Designing a minibinder for a DUF1364 protein

The target is a DUF1364 domain-containing protein from Burkholderiaceae, or possibly one domain of it: MTARISGLGIPKALTYRNKRIRESARDEECLVRLPGICMHGTAATIWSHYRGSAGGKGGALKSDDLCGAYACTACDAAYDGQQPPPAGMTYADVVAAWHEGHIRSIVRLHAKGVI

The starting design is a helical minibinder of 69 residues: MLSEIFKKGYEYMKKTGGNISEEVMAEMKSLIDKGDEEALVRLAKEKGISLEDYNFFLRALVEEREKRQ

A model of the two together, with the target as the first chain:
């Protein structure tokens, strides 16, 4: 292969996979922090993958290990659509909180040397 | 200095209406190196950085690091 193409035409072979990221959630706090839902502490934190707009399957980003966040299982369930949003929030607000958590999580992964 | 991978990602983002300039990408990298989580959240919100654009940036960051081994 002499060249790679990025963007909307990102080849599926460029989906980033990193087991160390998925295993790194031990002892991490939830960085999504949905009010009234977040379990807080470190006991239930997982690597929550991007879920897309419909809460279902979609593009390569859903399988990309860089597209995730440290989330407690309750915040992940709300993002996954298995639990209603917190009082006073829409689902769009939950997605926004998850995106902020994703940004924080990447900084945390970098600081830890995982990436 | 931005790697070739960063430059290709930047050109693609420009074609698709992405809003990450080279200057903003350098600032994001600096904040990641400093470990300043909340500053990066604020920057991303201020610049309207989409998840897609952020993922291109992050992939370039990881590939650049691996290349420097």
């Amino acid at each position: 292969m002499t060249a790679r193409i990025s963007g909307l035409g990102i080849p599926k072979a460029l989906t980033y996979r990193n087991k160390r990221i998925r295993e790194s959630a031990r002892d991490e706090e939830c960085l999504v922090r949905l009010p009234g839902i977040c379990m807080h502490g470190t006991a239930a934190t997982i690597w929550s993958h991007y879920r897309g707009s419909a809460g279902g399957k979609g593009g390569a980003l859903k399988s990309d290990d860089l597209c995730g966040a440290y989330a407690c299982t309750a915040c992940d369930a709300a993002y996954d659509g298995q639990q209603p949003p917190p009082a006073g929030m829409t689902y769009a607000d939950v997605v926004a909180a998850w995106h902020e958590g994703h940004i924080r999580s990447i900084v945390r992964l970098h600081a830890k040397g995982v990436i | 200095m931005l790697s070739e991978i960063f430059k290709k990602g930047y050109e693609y983002m420009k074609k698709t209406g992405g809003n990450i300039s080279e200057e903003v990408m350098a600032e994001m990298k600096s904040l990641i190196d400093k470990g300043d989580e909340e500053a990066l959240v604020r920057l991303a919100k201020e610049k309207g950085i989409s998840l897609e654009d952020y993922n291109f940036f992050l992939r370039a960051l990881v590939e650049e690091r691996e290349k420097r081994q």

The site centres on a target helix bearing E100, I103, R104, I106, V107, R108 and H110, with loop residues such as Y16, Y50, L66 and I115 nearby. The binder meets it mainly through its third and fourth helices. All structures and outcomes here are computed predictions, with no affinity measurements behind them. Each step mutates the current lead, initially the starting design, and is compared with it.

What happens with V41H and L58M? Binder V41 rests against target E100, I103 and R104, and binder L58 against target I106. The variant underperforms badly in silico and is dropped. No reliable pose emerges, so there are no new contacts to read. A bulkier, more polar histidine may fit poorly against the helix, but the longer methionine could also be responsible.

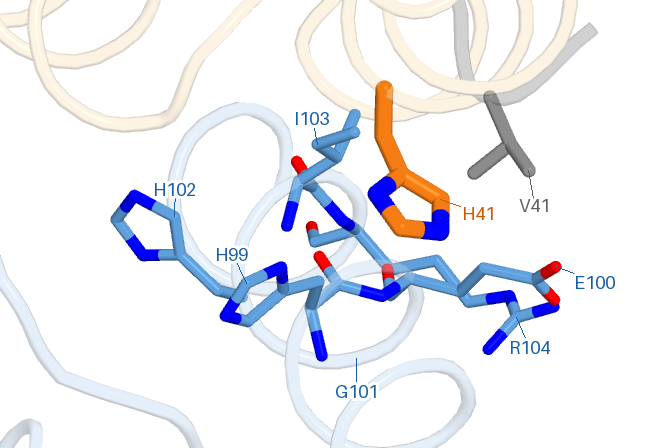
V41H is overlaid on the current lead's pose near target E100, I103 and R104, with the old side chain gray, the new one orange and target residues blue. These views use one predicted model apiece and draw its polar contacts as dashes; the discussion ignores those that don't recur across predictions.

How do L61Y and V62L fare? Binder L61 only grazes target H110, while V62 lies against target Y16 and L66. The ranking is essentially unchanged, and the current lead stays. The pose shifts: the tyrosine packs against and hydrogen-bonds to target H110, and the leucine trades target Y16 for I115. An added hydrogen bond need not improve a design.

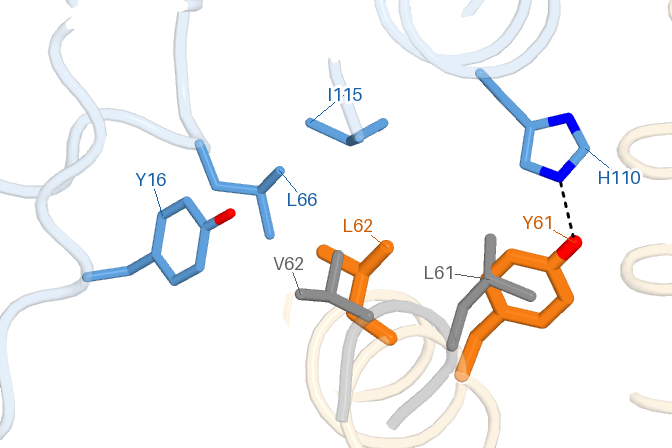
V62L and L61Y are shown with target Y16, L66, H110 and I115.

What about Y12I and F56I? Both of these binder rings touch target G7, and Y12 also reaches L8. The variant ranks level with the current lead and is set aside. Binder I12 just brushes target I10, and I56 has no lasting partner, which suggests that the rings contribute little along this stretch of the target.

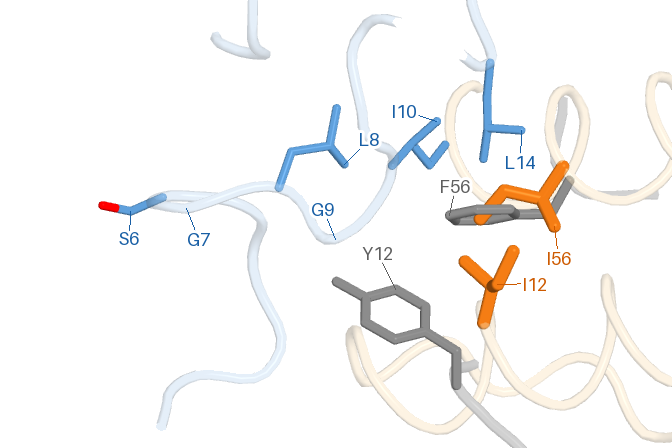
Y12I and F56I appear beside target residues S6 to I10 and L14.

What does L58T do alone? The binder's leucine sits against target I106. This design outperforms in silico and becomes the current lead. Threonine keeps that contact, while binder Y54 now reaches target I106 and hydrogen-bonds to the backbone of I103; binder R59 loses its bond to the backbone of target L14. The smaller side chain probably lets the neighbouring ring settle against the target helix.

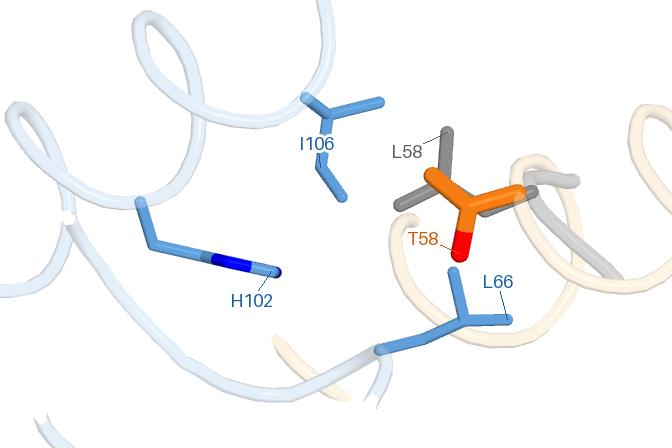
L58T is shown with target L66, H102 and I106.

Where do K8A and E37H take us? Binder K8 has no steady partner, whereas E37 lies on target R104 and V107 and forms a salt bridge with R108. The pair ranks worse and is discarded. Alanine stays clear of the target, and histidine keeps the packing without the bridge. Losing a negative charge beside these arginines is the likelier cause, although neither mutation is tested alone.

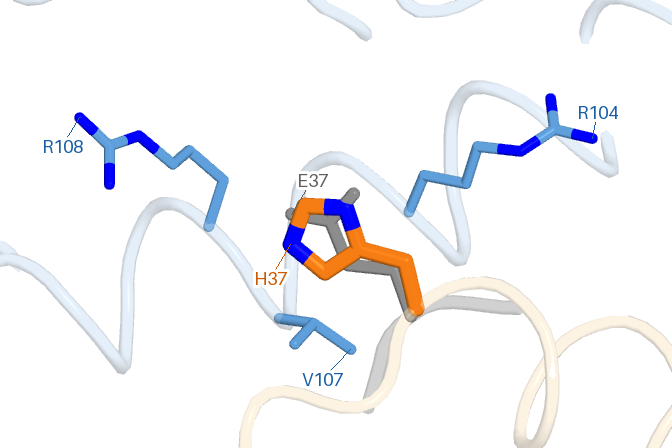
E37H is shown beside target R104, V107 and R108.

And T16L with L51F? Binder T16 makes no regular contact, and L51 touches target Y50, H99 and H102. The result ranks better, and both mutations pass into the current lead. Binder L16 merely skims target G9, but F51 keeps the old partners and adds target C67 and W98. The broad ring plausibly fills this largely aromatic patch more completely, though the gain belongs to the pair.

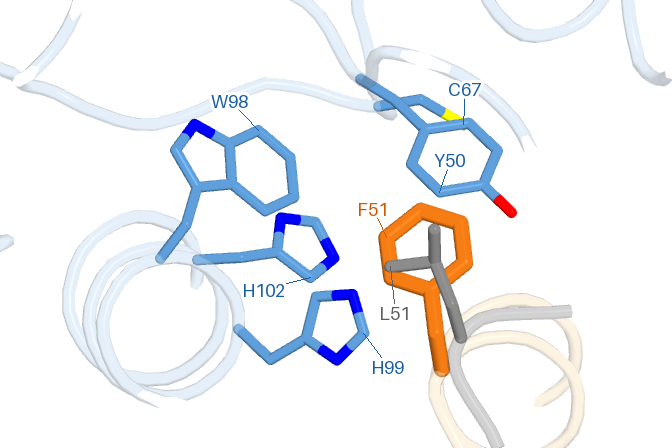
L51F is shown among target Y50, C67, W98, H99 and H102.

What comes of I32L, E37I and E52Y together? Binder I32 contacts target I106, V107 and H110, E37 still pairs with target R108, and E52 has no steady partner. The variant ranks far worse, so none is kept. Binder L32 retains only target H110, I37 packs without a salt bridge, and Y52 finds target L8. Binder E38 and V41 also stop packing on target R104. Suspicion again falls on the lost charge, though the other mutations may contribute.

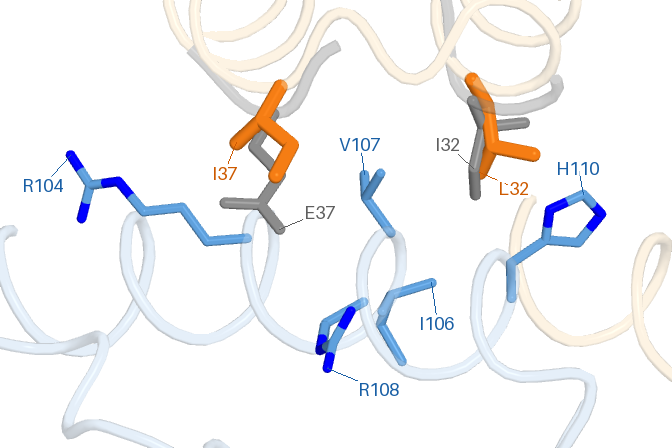
E37I and I32L are shown with target R104, I106, V107, R108 and H110.

How does the design respond to E37D and R65I? Binder E37 bridges to target R108, while R65 packs on target I115, bonds to the backbone of G113 and sits near the like charge of R20. In silico it is a draw, and the current lead stands. In a shifted pose, I65 keeps only target I115, and D37 touches target R104 and V107 without the bridge. Perhaps a negative charge near the arginines matters more than that particular pairing, or removing the repulsion at binder position 65 offsets a loss.

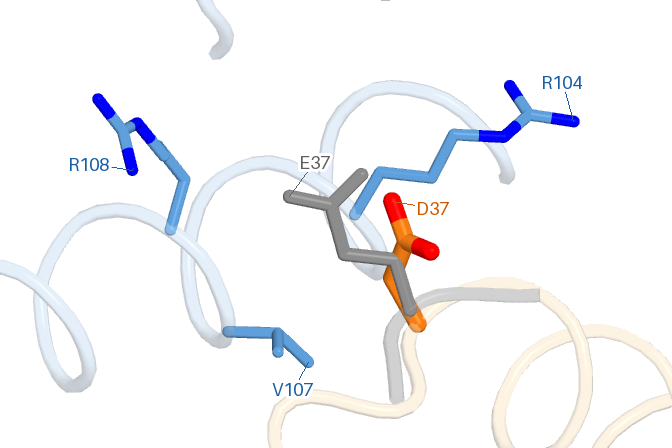
E37D is shown beside target R104, V107 and R108.

What follows from Y54L, L61D and V62A? Binder Y54 covers target H102, I103 and I106, L61 touches target H110, and V62 meets target Y16, L66 and I115. The combination underperforms by a wide margin in silico and is rejected. The pose moves, with L54 holding only target I103, D61 losing contact and A62 giving up target I115. Thinning the nonpolar face of the binder's fourth helix while adding a charge probably costs too much, but no single mutation can be blamed.

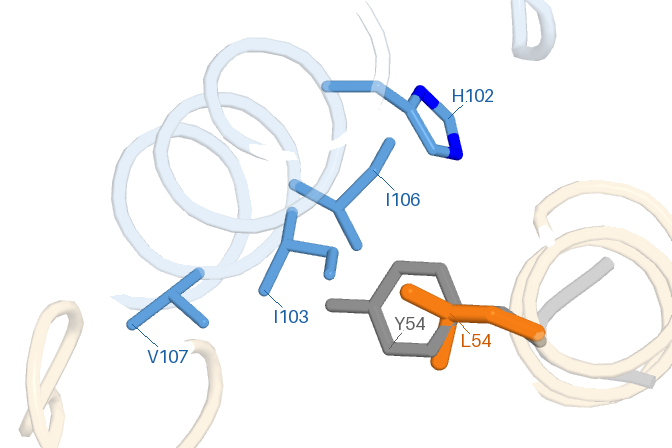
Y54L is shown with target H102, I103, I106 and V107.

What do E37W and E66F bring? Binder E37 sits among target R104, V107 and R108, and E66 barely reaches target Y16. This variant ranks much worse and goes no further. It has no dependable pose, so contacts cannot explain the result. Removing the acid at binder position 37 would fit the earlier pattern, though the bulk of either ring may also matter.

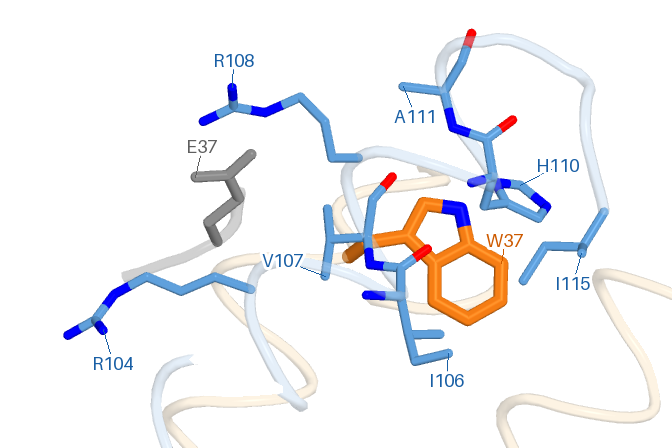
E37W is overlaid on the current lead's pose near target R104, V107, R108 and H110.

How about Y12L and E38D? Binder Y12 by now has no steady contact, while E38 forms salt bridges with target R33 and R104. The ranking hardly moves, and the current lead remains. Binder L12 stays off the target, and the shorter D38 keeps R104 but loses R33. Binder E37 also picks up a bridge to target R104, which may compensate.

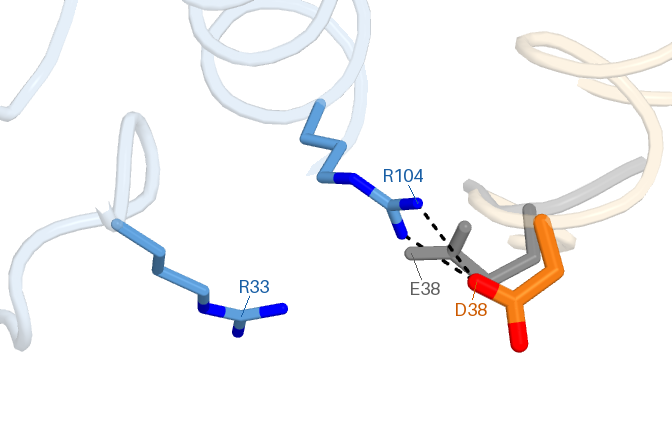
E38D is shown with target R33 and R104.

What is the effect of L16M, E52K and Y54L? Binder L16 skims target G9, E52 has no regular partner, and Y54 spans target H102, I103 and I106. The trio ties with the current lead and is not adopted. Binder M16 loses contact, K52 brushes target G55, and L54 again holds only target I103. Leucine at 54 is therefore tolerable in this setting, which points to L61D, V62A or the combination as the cause of the earlier drop.

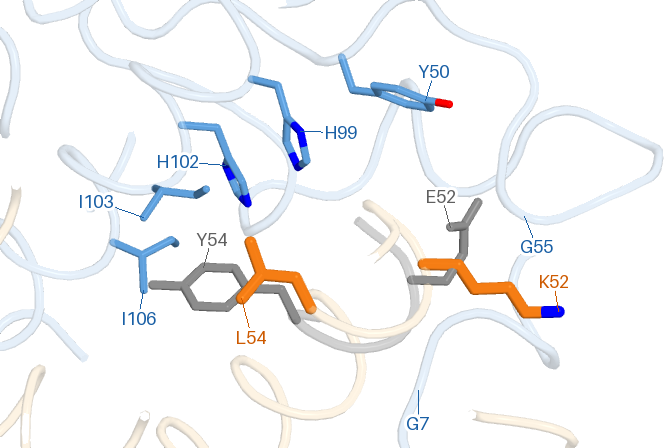
Y54L and E52K are shown with target residues including Y50, G55, H102, I103 and I106.

What if E38D comes with F56H? Binder E38 pairs with target R33 and R104, and F56 now lies on target L8 and G9. The variant performs about equally in silico, so nothing is carried forward. Histidine makes no lasting contact, and binder D38 and E37 both bridge to target R104, as before. Either acid seems to serve at position 38.

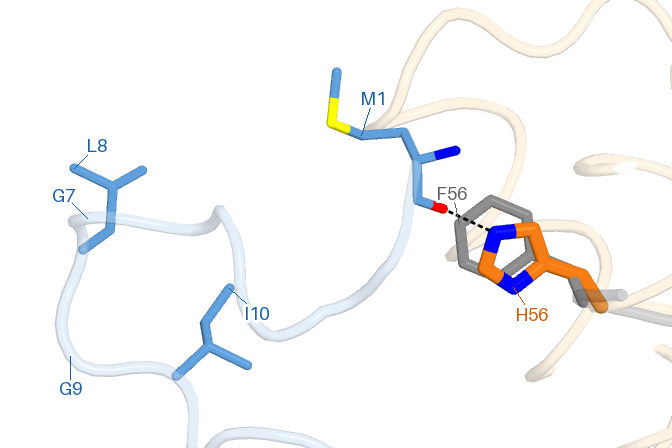
F56H is shown near target G7, L8, G9 and I10.

And F56K by itself? It replaces the binder ring that touches target L8 and G9. The design ranks neither better nor worse, leaving the current lead in place. Lysine finds no steady partner. With isoleucine and histidine also accepted here, the ring's contacts appear dispensable.

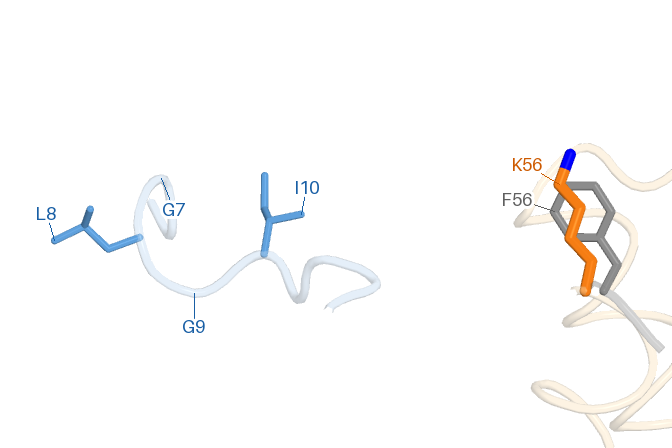
F56K is shown near target G7, L8, G9 and I10.

What does L61V change? The binder's leucine leans on target H110. The ranking holds steady, and leucine is retained. Valine reaches the same histidine. Since tyrosine is tolerated too, size seems to matter little here; only the variant with aspartate, which carries other mutations, falls behind.

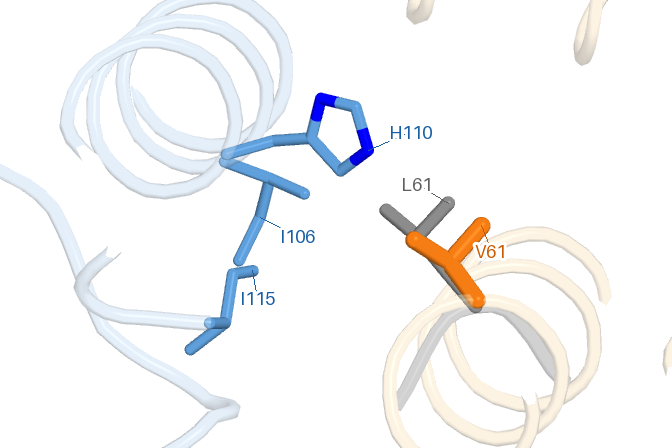
L61V is shown with target I106, H110 and I115.

How do I32L, Y54F and R65H fare together? Binder I32 touches target I106, V107 and H110; Y54 packs on target H102, I103 and I106, with a hydrogen bond to the I103 backbone; and R65 lies on target I115, bonded to G113 and close to R20. The variant outperforms in silico and becomes the current lead. Binder L32 keeps target V107 and H110, F54 preserves the ring's packing without the hydrogen bond, and H65 stays on target I115. Binder T58 gains target L66, and binder L61 gains target I115. Closer nonpolar packing and less charge repulsion may both help, but R65I also removes that charge without a gain in its step, and the credit cannot be divided.

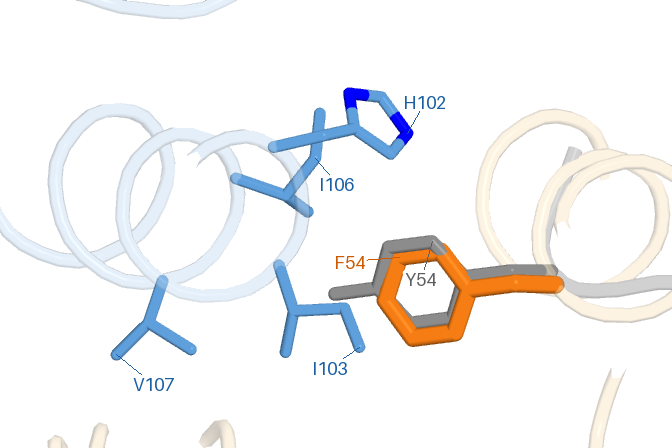
Y54F is shown with target H102, I103, I106 and V107.

That design is the best overall and ranks far better than the start, with a confidently predicted interface. It carries T16L, I32L, L51F, Y54F, L58T and R65H: MLSEIFKKGYEYMKKLGGNISEEVMAEMKSLLDKGDEEALVRLAKEKGISFEDFNFFTRALVEEHEKRQ

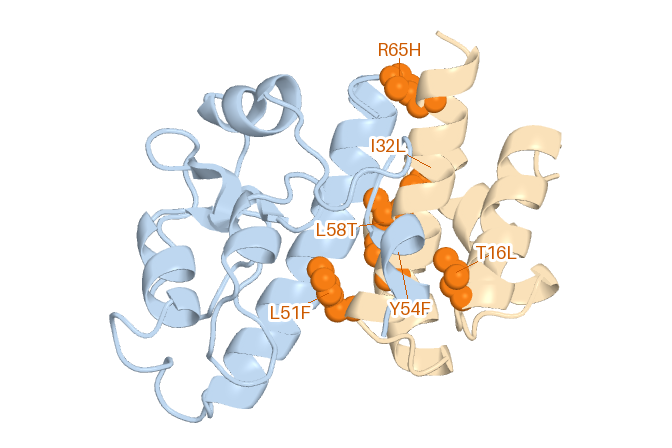
The final complex is shown with the target pale blue, the binder pale orange and the mutated side chains as orange spheres.

So what does this target want from a binder? The predictions favor a mostly nonpolar face bordered by complementary charges. Binder F51 fills the patch around target Y50, W98 and H102, and F54 covers target H102, I103 and I106, although leucine can pass at 54. A small threonine at 58, beside target I106, is the only gain traced to a single mutation. Binder L32, L40 and V41 line the target helix, while L61, V62 and H65 gather around target I115. On the charged border, the predictions favor acids at binder positions 37 and 38, facing target R33, R104 and R108; binder K45 and R59 pair with target E100 and D64 but are never varied.

Above all, the computed results argue against replacing the acid at 37 with an uncharged residue, since every variant that does so ranks worse, albeit always with other mutations present. They also discourage V41H with L58M, and stripping the nonpolar side chains from 61 and 62 together. Binder positions 12 and 56, near the target's N-terminal stretch, appear to offer considerable freedom.